Shaping a minibinder for the chaperone NapD

This site on NapD, a chaperone from Geobacteraceae, poses a mixed chemical problem: its strands expose hydrophobic side chains beside charged ones, while nearby loops add aromatic rings. A helical minibinder of 91 residues has to fit this varied surface. All structures and binding changes here are computed, and none is confirmed by measurement.

Target sequence: MPISGIVVSCRPDEAGGVAEKLAVYQGIEVHGVLADGKIVAVIEADTIDAEVDLVKGLQQMEGVISVQLAYHNFEDAAPEGAHPAGF

Starting binder: QLYKSLSPREQRRVRRGIQLFLAFVLAGAPLYVLYDFLEDDPEVALVAYQMIVENRESILKSMSPKNAERFKRNLEEFKEFVKRLLAKAAQ

Predicted starting complex, target first:
């Protein structure tokens, strides 16, 4: 299952509300809401395609300016050590 | 390899910890939330640190100069956190 760190950028006064909306999603864990309006979270999806769809949905969410993925292909570490493909 | 000896739950926590570390580099934020995530899991924290170091060159190649500076500072700070955590666990 792919696991990715994300940074969701919002206006500072809107970030709290957006973070509450993110926390309702199964597969999203919010870890920080920063003073500059950035939200640090981790997403987990069943497949790469499902992760892409989740990110696209977040990018369209009201109050979201952008979504950055911190993912750099630590290839599924369950079978082998990670080899980043693009970071 | 230490990662392969971990339970599936611990392996998932390693992957989540690595992703949090990288997300805080992108956000330009202090790591204290990451420390809260890992403070009860010294073995998980150690393996996460080791895997980041093992992939250090590939990670740095993809980073802007600003993010590379953040990464290097945060990695040193994370190293010290892991050392403190392991020392506490040995008591």
């Amino acid at each position: 299952m792919p696991i990715s760190g994300i940074v969701v950028s919002c206006r500072p006064d809107e970030a709290g509300g957006v973070a509450e909306k993110l926390a309702v999603y199964q597969g999203i864990e919010v870890h920080g809401v920063l003073a500059d309006g950035k939200i640090v979270a981790v997403i987990e999806a069943d497949t790469i395609d499902a992760e892409v769809d989740l990110v696209k949905g977040l990018q369209q969410m009201e109050g979201v300016i952008s979504v950055q993925l911190a993912y750099h292909n630590f290839e599924d570490a369950a079978p082998e050590g990670a080899h980043p493909a693009g970071f | 390899q230490l990662y392969k000896s971990l339970s599936p739950r611990e392996q998932r926590r390693v992957r989540r910890g690595i992703q949090l570390f990288l997300a805080f580099v992108l956000a330009g934020a202090p790591l204290y939330v990451l420390y809260d995530f890992l403070e009860d899991d010294p073995e998980v924290a150690l393996v996460a640190y080791q895997m980041i170091v093992e992939n250090r060159e590939s990670i740095l190649k993809s980073m802007s100069p600003k993010n590379a500076e953040r990464f290097k500072r945060n990695l040193e700070e994370f190293k010290e956190f892991v050392k403190r955590l392991l020392a506490k666990a040995a008591q």

Each step makes one or more substitutions in the binder and is judged against the best design so far.

Problem: Binder Leu26, in helix 1, rests against target Ala70. Is p.Leu26Ile bad news for predicted binding?

Solution: No, neither good nor bad, and leucine stays. Isoleucine touches target Val7 and Gln68 as well as Ala70, but the two hydrophobic isomers seem to serve equally well.

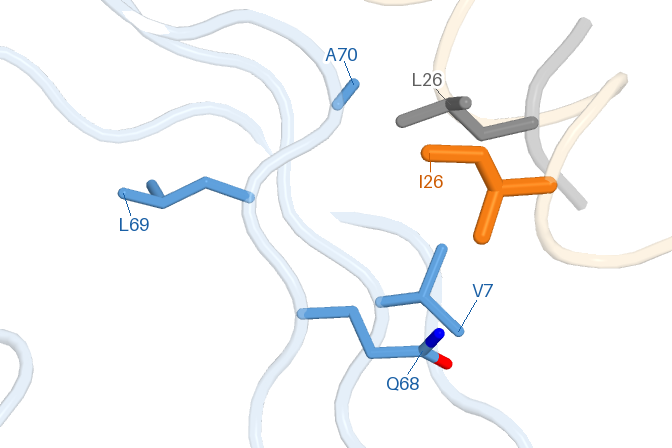
The p.Leu26Ile site, with the old side chain gray, the new one orange, and target Val7, Gln68, Leu69 and Ala70 blue. Throughout, dashed lines are the polar contacts of just the one model drawn; the text counts only contacts that most of the models share.

Problem: In binder helix 1, Arg12 forms a salt bridge with target Glu44, and Ile18 meets target Phe74. Binder loop residue Ala29 touches target Leu34. Make a call on p.Arg12His, p.Ile18Ala and p.Ala29Leu together: keep, cut, or indifferent?

Solution: Cut; predicted binding worsens greatly. The binder cannot be placed reliably. A lost charge pair, reduced hydrophobic contact or crowding could each contribute, but none can be singled out.

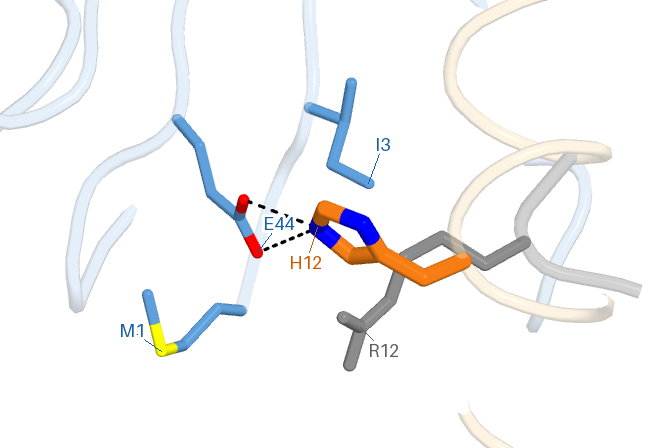
The p.Arg12His site with target Met1, Ile3 and Glu44.

Problem: Binder Arg16, in helix 1, lies against target Ile3 and Val42 and forms salt bridges with target Glu29 and Glu44. Is the target expected to be bound less tightly after p.Arg16Lys?

Solution: No, more tightly in the prediction, so Lys16 is carried forward. It retains these contacts and also lies against Glu29. Binder Arg12 shifts its packing from target Glu44 to Ile3, and binder Arg15 gains a hydrogen bond to the target's Met1 backbone. The shorter cation may let its neighbours settle better.

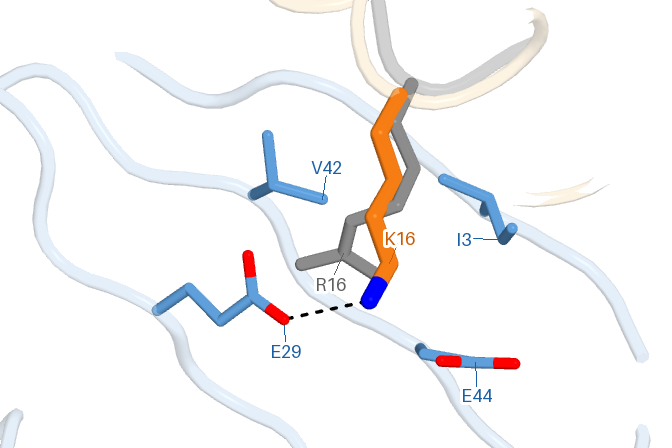
The p.Arg16Lys site with target Ile3, Glu29, Val42 and Glu44.

Problem: Binder Ala27, in helix 1, touches target Val7, and its backbone hydrogen-bonds to target Lys38. Is p.Ala27Arg bad news for modelled binding?

Solution: Yes, very bad news, and alanine stays. Arginine reaches target Val7, Gln68 and Ala70 and bonds to the Leu69 backbone, but the binder shifts and its Ala29 leaves target Leu34. The long side chain probably cannot fit the original arrangement.

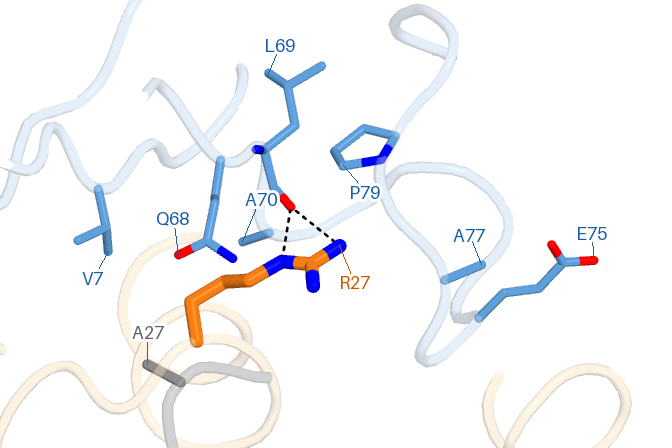
The p.Ala27Arg site with target Val7, Gln68, Leu69 and Ala70, the old binder overlaid on the new pose.

Problem: In binder helix 1, Lys16 pairs with target Glu29 and Glu44, and Ala23 sits against target Gly5. Binder Gln19 touches target Ile3 and Ser4 and hydrogen-bonds to the Gly5 backbone. What is your call on p.Lys16His, p.Gln19Thr and p.Ala23Tyr: keep, cut, or indifferent?

Solution: Cut; computed binding worsens sharply. No trustworthy model of the complex emerges. Histidine is mostly uncharged, threonine has little reach and tyrosine is bulky, so any of them might be responsible.

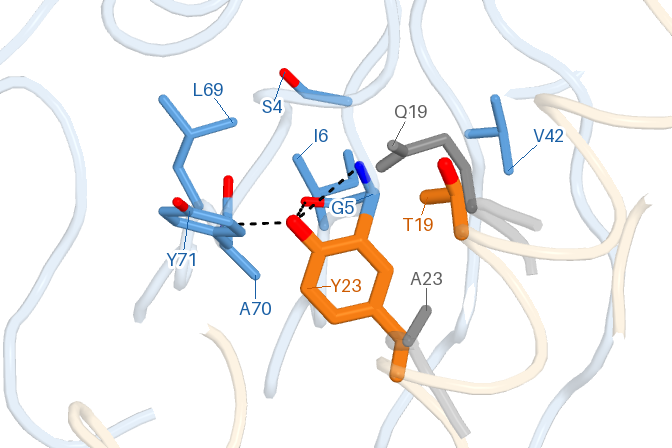
The p.Ala23Tyr and p.Gln19Thr sites with target Ser4, Gly5, Ile6 and Val42.

Problem: Binder Gln19 lies beside target Ile3 and Ser4, bonded to the Gly5 backbone. Will the target be bound less tightly in the model after p.Gln19Lys alone?

Solution: Yes, predicted binding is far weaker, and glutamine stays. Lysine still touches Ile3 and Ser4 but bonds to the target's His72 backbone instead. Binder Arg12 loses target Ile3, and binder Arg15 loses its bond to target Met1. The glutamine amide likely helps align helix 1 on the strand.

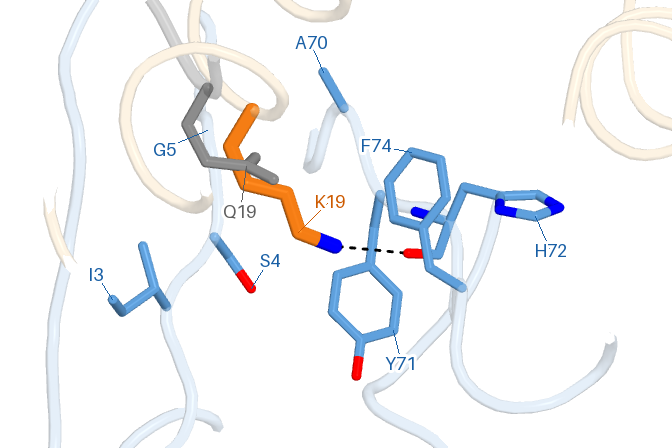
The p.Gln19Lys site with target Ile3, Ser4, Gly5 and His72.

Problem: Binder Gln1 in the opening loop, Glu54 in helix 3 and Ala90 in helix 4 have no lasting target contact. Are p.Gln1Asn, p.Glu54Ala and p.Ala90Ser together bad news for predicted binding?

Solution: No, good news, and all three are carried forward. Asn1 grazes target Ala78, Ala54 brushes target Ala77 and Pro79, and Ser90 finds no steady partner. Binder Leu46 and Tyr49 now meet target Phe87, and binder Gln50 bonds to the target's His83 backbone, although binder Lys16 loses target Val42. Closer engagement of the target's tail may explain the gain, but no single substitution can take the credit.

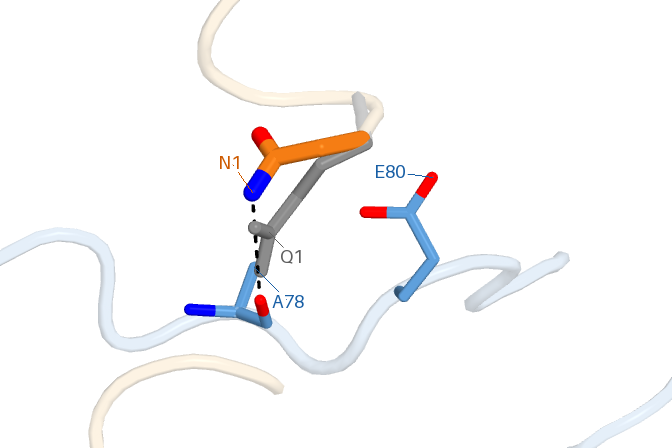
The p.Gln1Asn site with target Ala78 and Glu80, the old binder overlaid on the new pose.

Problem: Binder Glu57, in helix 3, has no regular partner on the target. Make a call on p.Glu57Asp: keep, cut, or indifferent?

Solution: Indifferent; predicted binding is flat, and glutamate stays. Aspartate is likewise unengaged. The bond from binder Gln50 to target His83 disappears, which suggests it is dispensable.

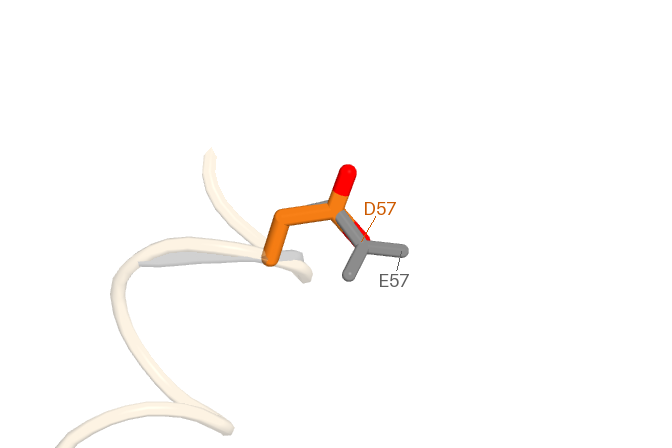
The p.Glu57Asp site, the old binder overlaid on the new pose, with no target residue near enough to draw.

Problem: Binder Leu2, in the opening loop, grazes target Ala82, while binder Ile18 and Leu22 in helix 1 press against target Phe74. Is the target expected to be bound less tightly after p.Leu2Val, p.Ile18Met and p.Leu22Ala?

Solution: Yes, predicted binding is weaker, and the set is dropped. Val2 meets target Ala82 and Met18 retains target Phe74, but Ala22 only skims target Ala70. Binder Lys16 regains target Val42, while binder Ala27 loses its bond to target Lys38. Thinner cover over Phe74 is a plausible cause, though it is not tested alone.

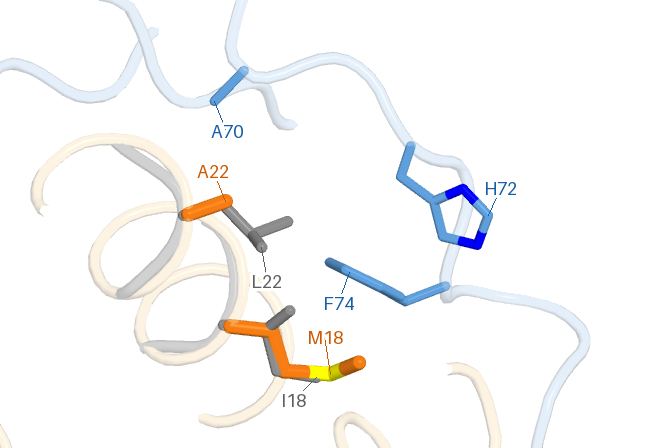
The p.Leu22Ala and p.Ile18Met sites with target Ala70, His72 and Phe74.

Problem: Binder Gln50, in helix 3, touches target Ala82 and bonds to the His83 backbone. Binder Lys79 and Val82, in helix 4, contact target Phe87. Are p.Gln50Leu, p.Lys79Val and p.Val82Met bad news for computed binding?

Solution: Yes, very bad news, and none is retained. Leu50 now meets Phe87, but binder positions 46, 79, 82 and 83 all lose that ring. Disrupting its surroundings probably matters, though the blame cannot be divided.

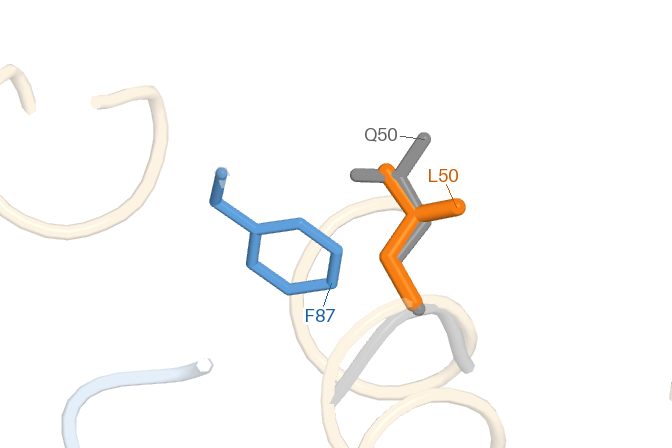
The p.Gln50Leu site with target Phe87, the old binder overlaid on the new pose.

Problem: Binder Arg15, in helix 1, leans on target Ile3. What is your call on p.Arg15Ile: keep, cut, or indifferent?

Solution: Indifferent; modelled binding is flat, and arginine stays. Isoleucine also meets Ile3, so nonpolar contact may suffice here. Binder Asn55 gains target Ala77, binder Gln50 loses its bond to target His83, and binder Lys79 and Lys83 leave target Phe87, with little net effect.

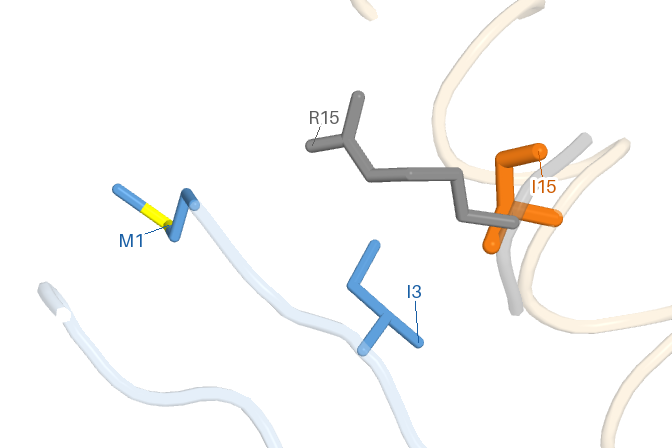
The p.Arg15Ile site with target Met1 and Ile3.

Problem: Binder Val33, in helix 2, rests against target His31. Will the target be bound less tightly in the model after p.Val33Gly?

Solution: No, predicted binding is tighter, and Gly33 is carried forward. Glycine hardly reaches His31, while binder Lys16 regains target Val42. Removing the branched side chain might ease the fit, but the contacts do not clearly explain the gain.

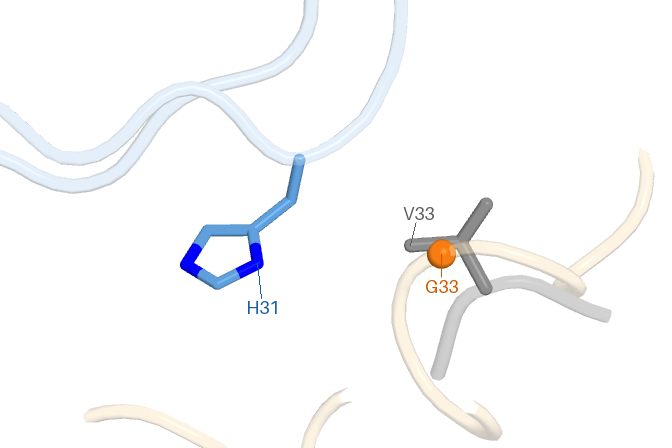
The p.Val33Gly site with target His31.

Problem: Binder Ala27 still touches target Val7 and bonds through its backbone to target Lys38. Is p.Ala27Leu bad news for predicted binding?

Solution: Yes, very bad news, and alanine stays. Leucine contacts target Val7, Leu34 and Lys38, but the backbone bond goes and binder Ala29 again loses Leu34. Since charged arginine and nonpolar leucine both fare badly, size is the likely problem.

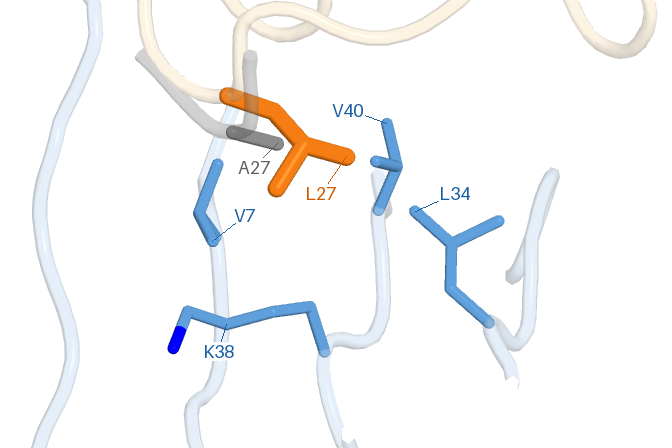
The p.Ala27Leu site with target Val7, Leu34, Lys38 and Val40.

Problem: Binder Asn55, in helix 3, lies against target Phe74. Make a call on p.Asn55Gln: keep, cut, or indifferent?

Solution: Indifferent; computed binding is flat, and asparagine stays. Glutamine meets the same ring, so there appears to be room for either amide.

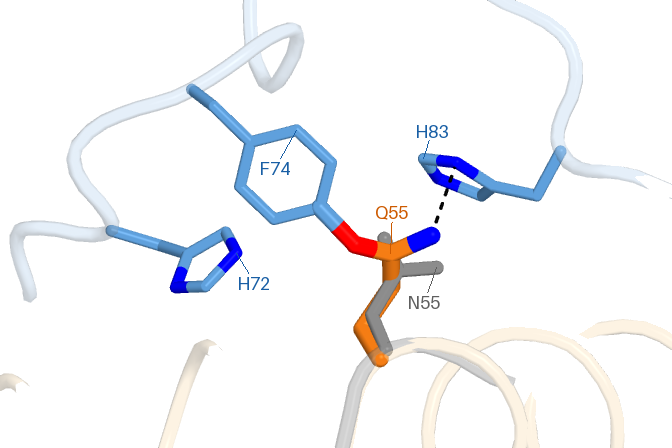
The p.Asn55Gln site with target His72, Phe74 and His83, the old binder overlaid on the new pose.

Problem: Binder Lys83, in helix 4, contacts target Phe87. Is the target expected to be bound less tightly after p.Lys83Tyr?

Solution: No, about equally tightly in the prediction, and lysine stays. Tyrosine makes no lasting target contact and the binder shifts, suggesting that this position contributes little.

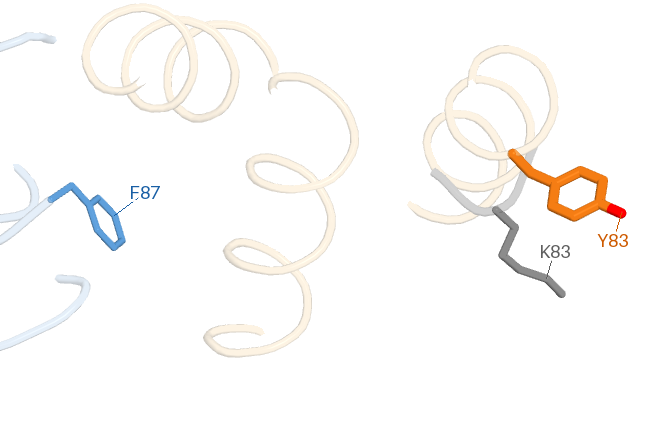
The p.Lys83Tyr site with target Phe87.

Problem: Binder Glu43, in helix 3, does not consistently touch the target. Is p.Glu43Leu bad news for modelled binding?

Solution: No, neither good nor bad, and glutamate stays. Leucine also remains off the interface, which probably explains why losing the charge matters little.

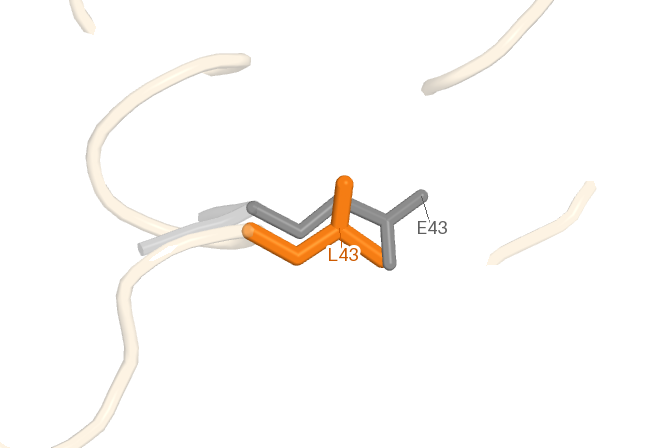
The p.Glu43Leu site, with no target residue near enough to draw.

The best design overall carries p.Gln1Asn, p.Arg16Lys, p.Val33Gly, p.Glu54Ala and p.Ala90Ser. It is predicted to bind far better than the start, with a confidently modelled interface.

Final binder: NLYKSLSPREQRRVRKGIQLFLAFVLAGAPLYGLYDFLEDDPEVALVAYQMIVANRESILKSMSPKNAERFKRNLEEFKEFVKRLLAKASQ

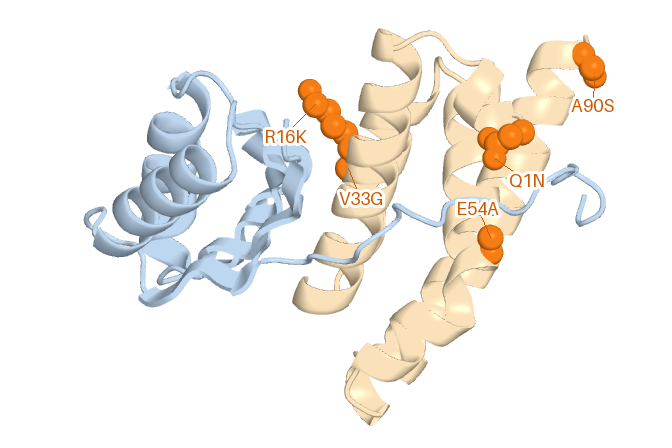
The whole final complex, with the target pale blue, the binder pale orange, and side chains that differ from the start as orange spheres.

The predictions favor a binder whose helix 1 carries the core of the interface. Cations at binder positions 12 and 16 meet the target's glutamates, with lysine preferred to arginine at 16, and glutamine at 19 bonds to the target's Gly5 backbone. Binder position 27 should stay small. Alanines at 23 and 29, and sizeable hydrophobic residues at 18 and 22, also appear suitable, though that evidence comes only from combined substitutions.

Elsewhere, the predictions favor glycine over valine at binder position 33, and helices 3 and 4 gathered around target Phe87, with nonpolar surface from binder Leu46, Tyr49 and Val82. Binder positions 15, 26, 43, 55, 57 and 83 tolerate the substitutions tried. The changes to avoid are bulk at 27, lysine at 19, and combinations that strip contacts from target Phe74 or Phe87.